# Exploring an antibody interface with a cupin protein

The target is a quercetin dioxygenase-like cupin family protein from Paracandidimonas soli.

Target sequence: MKSISKLLGILGLAALVPLAQAYDSSKGDFLLQADQLQWEASAKTQRQLVHEDSAYRVKTVRLRIPPNTDLPPHGVKNGYFIATVISGTLQVGFGKTFEDGGLKTLPPGGVFSHPDSQEHYARTGAEPVVLQVTIIEGEKPEQRHAH

Starting antibody Fv, with heavy (HC) and light (LC) chains each numbered sequentially: VH: DVQLQESGPSLVKPSQTLSLTCSVTGDSITSGMWSWIRKFPGNRLEYMGYVDYSGDSDYNPSLKSRISITRDTSKNQYYLDLNSVTTEDTATYYCANLKDYYWGQGTLVTVSA VL: DIVLTQSPATLSVTPGNSVSLSCRASQSVNKTLHWYQQKSHESPRLLIKYASQRHSGIPSRFSGSGSGTDFTLSINSVETEDFGMYFCQQGLELPRTFGGGTKLEIK

The two are predicted to dock like this:
């Protein structure tokens, strides 16, 4: 029996079946509509937490980069990430110094990553860009001593 | 579990640099976004800026020329330096992680001759 | 910067009565508007997140509503421990900004 059905039955008044009905993720399953995610400011971007599982050391977020924005070189420390462009067109370059000539265009569906020893920088044009990023924390003892 | 604690002087003279430390326990400052906020007499709150997981900082435009927020990951601490203070900088200073809703106790800093 | 204007600046109330506090944003913050309470000599305490989501451990007499630019914090049947300052805070854009506060005081 799905938790959502149980909750609706127990609560009684849920006979009005809202399309925005929350999915019960207490069992580890989850299903989220895009409009159920809330944006919050995070540095030069806005961020949505999509999902996090500390047992697997994985986190997925969405980032909205405003129009006409440069993001300086950055990366994941002690881990990996994979980034996918959900909407808009991102310019992305690799390196620890922002270089206009290093930017490459990445339209929706495009994917990028690099090792945690490397950094990337980015630029948006006239439209905002939404990325989905999955981050996996590495298990390097010398890099984890501060936890 | 997560605790933030401000430390530093409670009295600073005009034209000096106000320097505060936030000590973080129960979480690592190598993840998240770590901010300074101040509350003036009269209860106005001002977001001052942050240092993020990568060590990058950004600041409220109102303070941009005078402020520096930095960190030391080996001590799990982050810092506020506010240059050239005046009596208008008298406030209670808080370190905070606003994404996860953690606040320090606050420390009152008075700027007077 | 997104300016948050709270009204009234001071609200005098007899315990047991209900009150509403207003926060207006200078531009849409969608639902990314949070409400804090601050009593004397304490750190801000989160009451409501994302306009209407009560934080864990907050009594049900606190509720929030609104979206976009107009937001309301409601306190049903004010209790003596509710007196203090109330701030709204937008988290959609940097710098994060706070309203000027509403002082809730005993009448």
């Amino acid at each position: 029996m799905k938790s959502i059905s149980k909750l609706l039955g127990i609560l009684g008044l849920a006979a009005l079946v809202p399309l925005a009905q929350a999915y019960d993720s207490s069992k580890g399953d989850f299903l989220l509509q895009a409009d159920q995610l809330q944006w919050e400011a995070s540095a030069k971007t806005q961020r949505q937490l999509v999902h996090e599982d500390s047992a697997y050391r994985v986190k997925t977020v969405r980032l909205r980069i405003p129009p006409n924005t440069d993001l300086p070189p950055h990366g994941v420390k002690n881990g990996y990430f994979i980034a996918t462009v959900i909407s808009g067109t991102l310019q992305v370059g690799f390196g620890k110094t922002f270089e206009d000539g290093g930017l490459k265009t990445l339209p929706p569906g495009g994917v990028f990553s690099h090792p945690d020893s490397q950094e990337h920088y980015a630029r948006t044009g006239a439209e905002p860009v939404v990325l989905q990023v999955t981050i996996i924390e590495g298990e390097k003892p010398e890099q984890r001593h501060a936890h | 579990d997560v605790q933030l604690q401000e430390s530093g002087p409670s009295l600073v003279k005009p034209s000096q640099t106000l320097s505060l430390t936030c000590s973080v326990t129960g979480d690592s400052i190598t993840s998240g976004m770590w901010s300074w906020i101040r509350k003036f007499p009269g209860n106005r709150l001002e977001y001052m800026g942050y240092v993020d997981y990568s060590g990058d900082s950004d600041y409220n435009p109102s303070l941009k020329s005078r402020i520096s927020i930095t960190r030391d990951t080996s001590k799990n601490q982050y810092y506020l330096d506010l240059n050239s203070v005046t009596t208008e900088d008298t406030a209670t200073y808080y370190c905070a992680n606003l994404k996860d809703y953690y606040w320090g106790q606050g420390t009152l800093v008075t700027v007077s001759a | 910067d997104i300016v948050l204007t709270q009204s009234p600046a001071t609200l005098s109330v007899t315990p047991g009565n209900s009150v509403s506090l207003s926060c207006r944003a200078s531009q849409s913050v969608n639902k990314t508007l949070h409400w804090y309470q601050q009593k004397s000599h304490e750190s801000p305490r989160l009451l409501i997140k994302y306009a209407s989501q009560r934080h864990s451990g907050i009594p049900s007499r606190f509720s929030g509503s609104g979206s976009g630019t107009d937001f309301t914090l409601s306190i049903n049947s004010v209790e003596t421990e509710d007196f203090g300052m109330y701030f709204c805070q937008q988290g959609l854009e940097l710098p994060r900004t706070f309203g000027g506060g509403t002082k809730l005081e005993i009448k």

Every structure and binding effect here is computed by a model, not measured.

## Round 1

LC Leu94, in CDR-L3, rests against target Ala41 and Ala43. What happens on changing leucine 94 to phenylalanine?

Predicted binding is reduced relative to the parent, the best design so far. The model cannot place this variant reliably; the ring may be too bulky here.

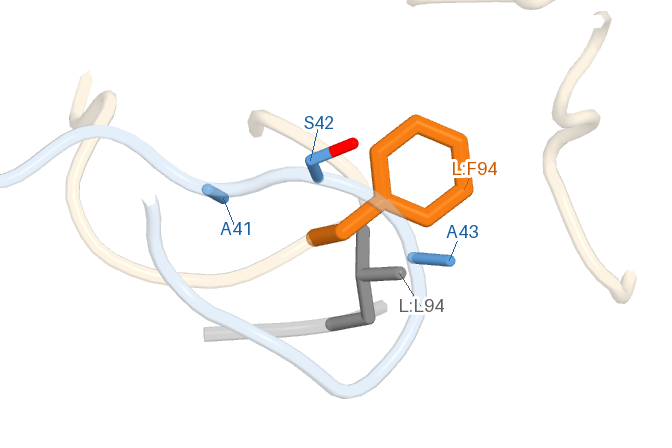
LC leucine 94 (gray) to phenylalanine (orange), with target Ala41, Ser42 and Ala43 (blue). The close-ups each come from a single predicted structure, whose polar contacts are dashed; only those that persist from model to model count as bonds in the text.

## Round 2

HC Asp56, in CDR-H2, grazes target Pro72. What does reversing its charge, aspartate 56 to arginine, do?

Predicted affinity falls, and no dependable pose emerges. So faint a contact does not explain the loss.

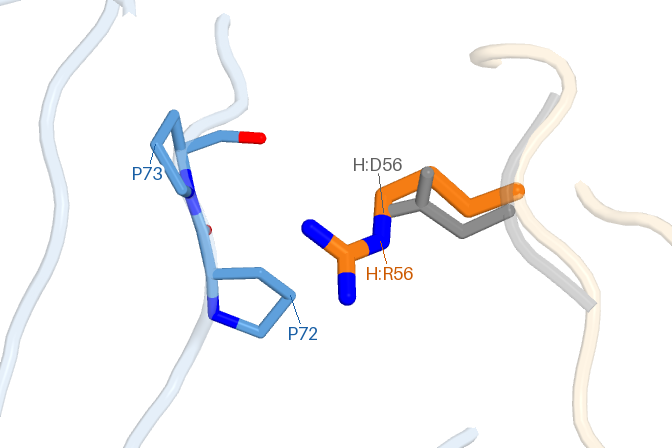
HC aspartate 56 to arginine, overlaid on the parent's pose near target Pro72 and Pro73.

## Round 3

LC Tyr50, in CDR-L2, lies against target Gln38 and hydrogen-bonds to target Glu40. How does tyrosine 50 to leucine fare?

The variant is predicted to bind more weakly, with its placement uncertain. Leucine cannot supply that hydrogen bond, a likely cost.

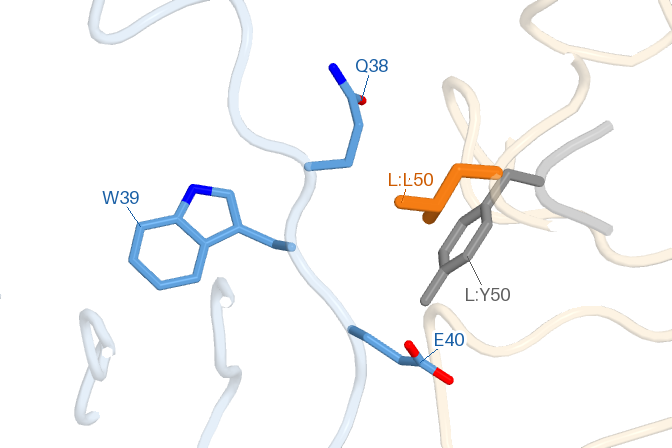
LC tyrosine 50 to leucine, with target Gln38, Trp39 and Glu40.

## Round 4

What about LC tyrosine 50 to histidine, which offers target Gln38 and Glu40 a polar ring?

Predicted affinity decreases, and the pose is unresolved. Histidine can donate a hydrogen bond but may lack tyrosine's reach.

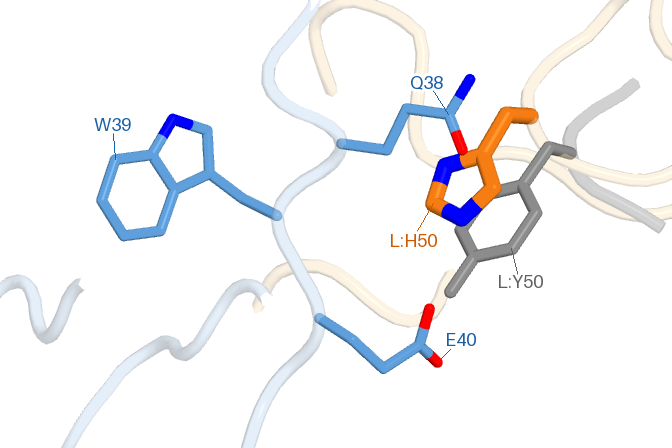
LC tyrosine 50 to histidine, beside target Gln38, Trp39 and Glu40.

## Round 5

HC Ser54, in CDR-H2, has no consistent target contact. What if serine 54 to tryptophan accompanies LC tyrosine 50 to glutamine, beside target Glu40?

Together they are predicted to be damaging. No reliable complex emerges, and neither substitution can be blamed individually.

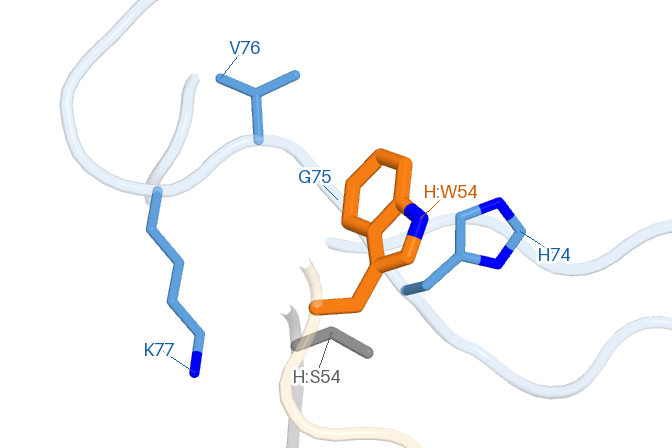
HC serine 54 to tryptophan, overlaid on the parent's pose near target His74 through Lys77.

## Round 6

LC Thr32, in CDR-L1, hydrogen-bonds to the target's Trp39 backbone and leans on its Glu40. What follows from threonine 32 to lysine?

Predicted binding is reduced, with no settled pose. Although lysine complements glutamate's charge, it may be too long here.

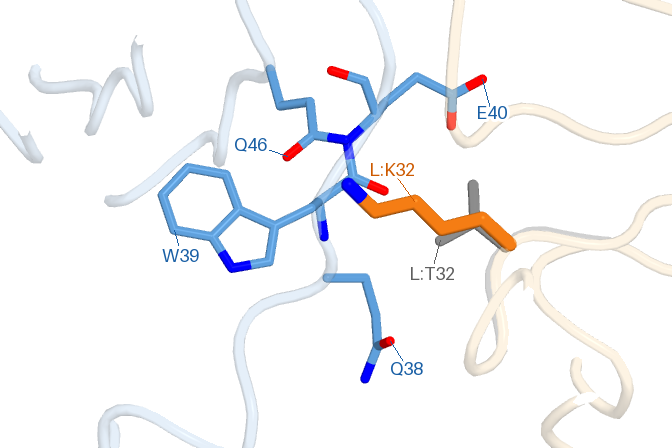
LC threonine 32 to lysine, overlaid on the parent's pose near target Trp39 and Glu40.

## Round 7

LC His34, in CDR-L1, hydrogen-bonds to target Glu40. What does histidine 34 to lysine bring?

Predicted affinity falls, and the geometry is uncertain. Glu40 already pairs with LC Arg96, so a well-placed hydrogen bond may matter more than extra charge.

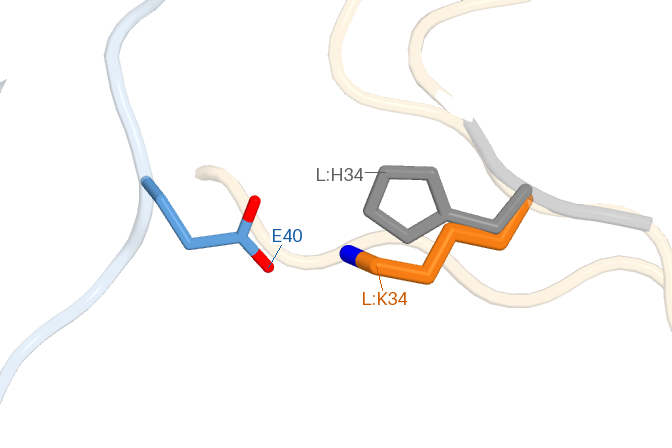
LC histidine 34 to lysine, overlaid on the parent's pose beside target Glu40.

## Round 8

HC Ser54 still has no steady partner. How does serine 54 to arginine fare?

This variant is predicted to bind more weakly and cannot be positioned confidently. The contacts offer no explanation, and the starting design remains the parent.

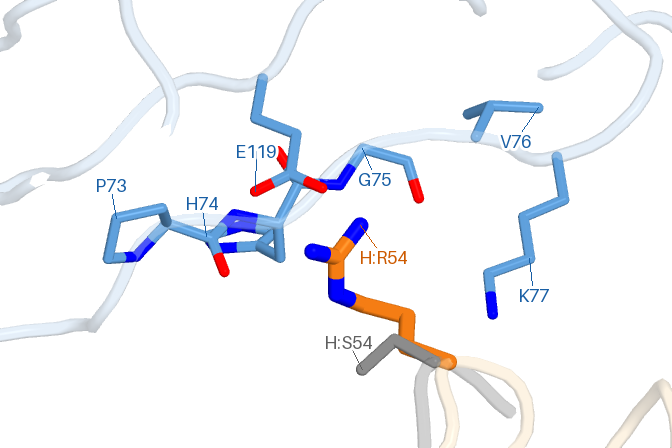
HC serine 54 to arginine, overlaid on the parent's pose near target His74, Lys77 and Glu119.

## Round 9

HC Ser31, in CDR-H1, lacks a stable contact, while LC Leu92, in CDR-L3, meets target Trp39 and hydrogen-bonds through its backbone to target Gln46. What comes of combining serine 31 to threonine with leucine 92 to valine?

Predicted affinity rises, and both substitutions enter the parent. HC Thr31 brushes target Lys77, and LC Val92 only skims target Trp39, Ala41 and Gln46.

The antibody shifts: HC Tyr50 hydrogen-bonds to the target's Ala43 backbone, while HC Asp52 meets that alanine and forms a salt bridge with target Lys44. LC Leu94 loosens from target Ala41. The new polar contacts may explain the gain, though neither substitution can be credited alone.

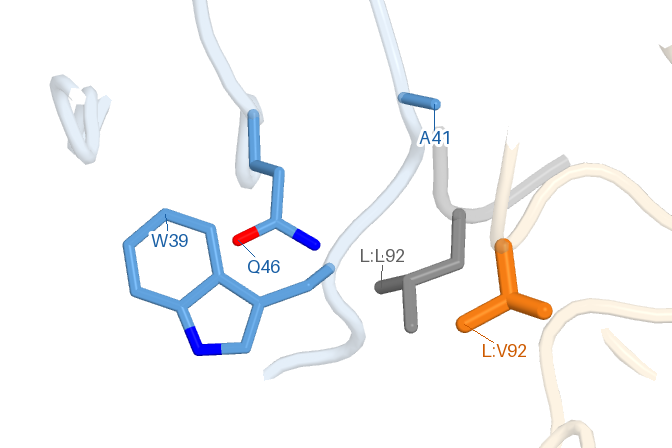
LC leucine 92 to valine, with target Trp39, Ala41 and Gln46.

## Round 10

HC Asp100, in CDR-H3, makes no lasting target contact. What does aspartate 100 to asparagine do?

Predicted affinity decreases, so the parent stands. HC Asn100 grazes target Lys59, the pose moves, and HC Tyr50 loses its bond to target Ala43. Negative charge probably suits the area around target Arg47 and Lys59.

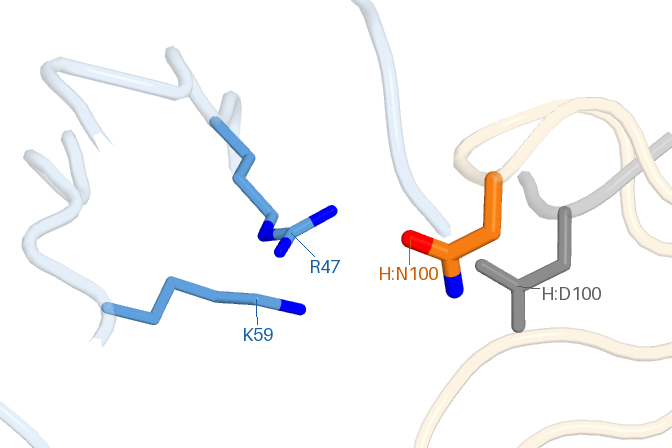
HC aspartate 100 to asparagine, with target Arg47 and Lys59.

## Round 11

HC Tyr53, in CDR-H2, sits against target His74, and LC Leu94 now lightly touches target Ala41 through Ala43. What happens with tyrosine 53 to leucine plus leucine 94 to phenylalanine?

Predicted binding is greatly reduced, leaving no trustworthy pose. The phenylalanine was unfavorable in an earlier parent and may contribute, but the effects cannot be separated here.

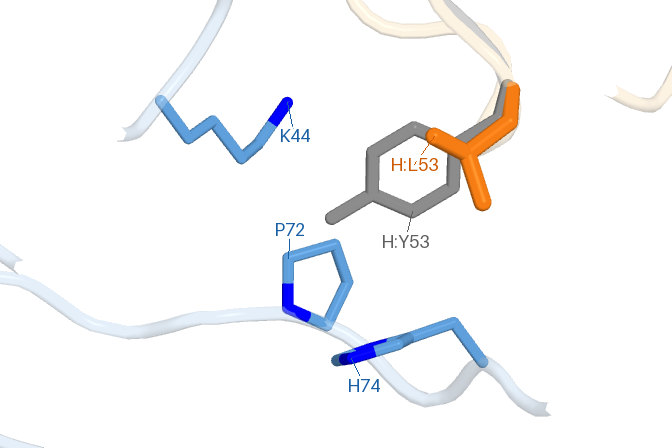
HC tyrosine 53 to leucine, overlaid on the parent's pose near target Lys44, Pro72 and His74.

## Round 12

HC Tyr101, in CDR-H3, just reaches target Glu40. What is the effect of tyrosine 101 to phenylalanine?

Predicted affinity falls sharply, and the pose becomes uncertain. The slight contact does not account for this; perhaps the hydroxyl supports the antibody's own loops.

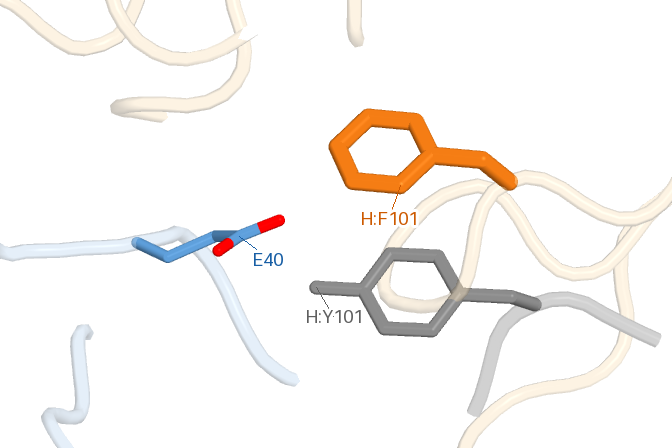
HC tyrosine 101 to phenylalanine, beside target Glu40.

## Round 13

LC Thr32 still bonds to the target's Trp39 backbone and touches its Glu40. How does threonine 32 to valine fare?

Predicted binding is improved, and valine is carried forward. It gives up the hydrogen bond but nestles against target Gln38 and Glu40. As the pose adjusts, HC Asp100 gains a salt bridge with target Lys59, while HC Asp56 and LC Arg96 lose packing against target Lys44 and Glu40, respectively. Given the lysine result, a compact branched shape seems more important here than polarity.

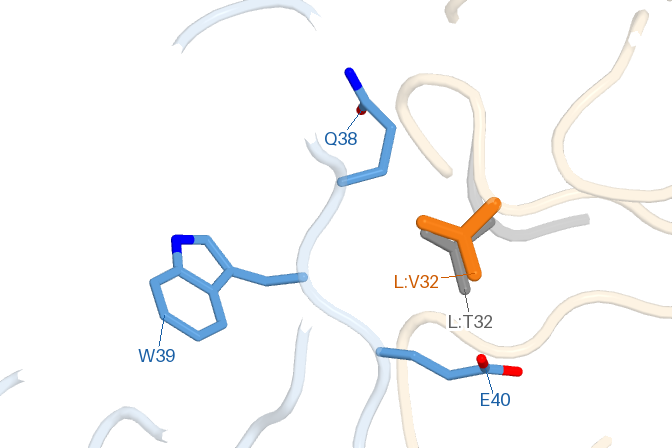
LC threonine 32 to valine, with target Gln38, Trp39 and Glu40.

## Round 14

HC Lys99, in CDR-H3, lies against target Arg47, which is also positive. What follows from lysine 99 to asparagine?

The variant is predicted to bind more tightly and becomes the parent. HC Asn99 hydrogen-bonds to target Ser42 and the target's Ala41 backbone, and through its own backbone to Arg47, while fitting against Ser42 and Arg47. Trading repulsion for hydrogen bonds is the likely benefit.

Elsewhere, HC Asp1 pairs with target Lys140, HC Thr31 meets target His74, and HC Tyr53 leaves that histidine for target Thr45. HC Ser54 loses a hydrogen bond to target Lys44.

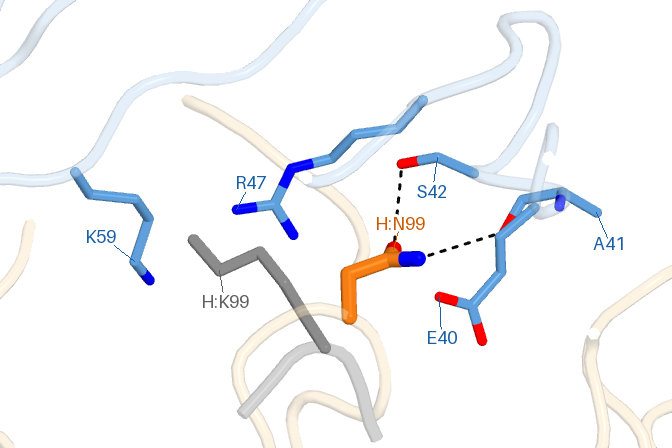
HC lysine 99 to asparagine, with target Ala41, Ser42 and Arg47.

## Round 15

LC Gly91, in CDR-L3, bonds backbone to backbone with target Ala41. What does glycine 91 to leucine do?

It is predicted to be severely damaging, with no reliable pose, and is dropped. A bulky side chain probably prevents the backbones' close approach.

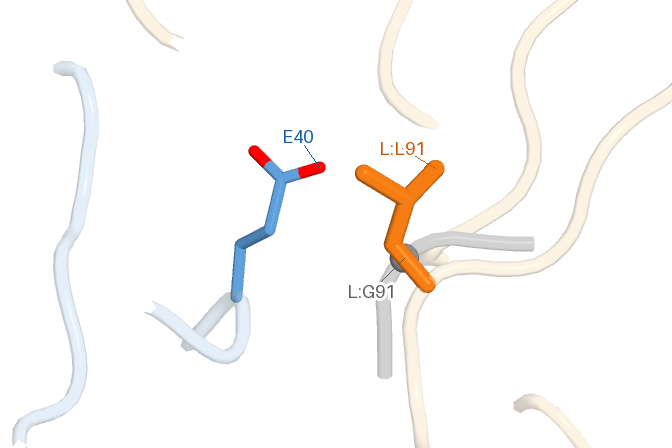
LC glycine 91 to leucine, overlaid on the parent's pose beside target Glu40.

## What the target wants

The best design comes from round 14 and is predicted to bind far more tightly than the start, with a confidently modelled interface. It carries HC Thr31, HC Asn99, LC Val32 and LC Val92.

Final sequence: VH: DVQLQESGPSLVKPSQTLSLTCSVTGDSITTGMWSWIRKFPGNRLEYMGYVDYSGDSDYNPSLKSRISITRDTSKNQYYLDLNSVTTEDTATYYCANLNDYYWGQGTLVTVSA VL: DIVLTQSPATLSVTPGNSVSLSCRASQSVNKVLHWYQQKSHESPRLLIKYASQRHSGIPSRFSGSGSGTDFTLSINSVETEDFGMYFCQQGVELPRTFGGGTKLEIK

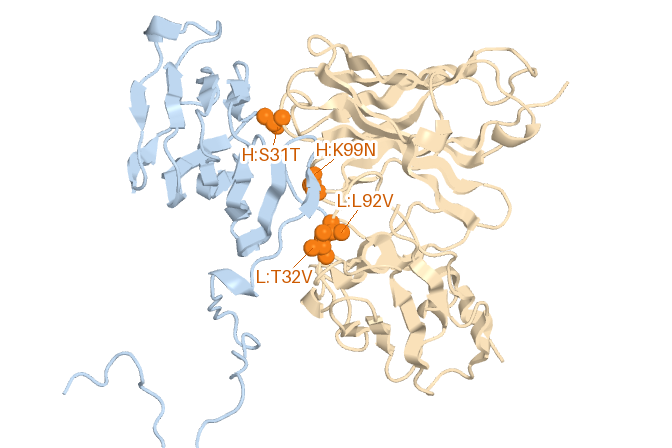
The final complex, with the target pale blue, the antibody pale orange and the substituted side chains as orange spheres.

The predictions favor surrounding target Glu40 with well-placed hydrogen-bond donors, namely LC His34, LC Tyr50 and LC Arg96, beside compact LC Val32. Along target Ala41 through Ala43, they favor tiny LC Gly91, aliphatic LC Leu94 and neutral, polar HC Asn99.

Acidic side chains suit the target's basic patches: in the final model, HC Asp100 pairs with target Arg47 and Lys59, and HC Asp52 and Asp56 with target Lys44.

The predictions argue against lysine at LC 32, LC 34 or HC 99, arginine at HC 54 or HC 56, added bulk at LC 91 or LC 94, and replacing LC Tyr50 or HC Tyr101.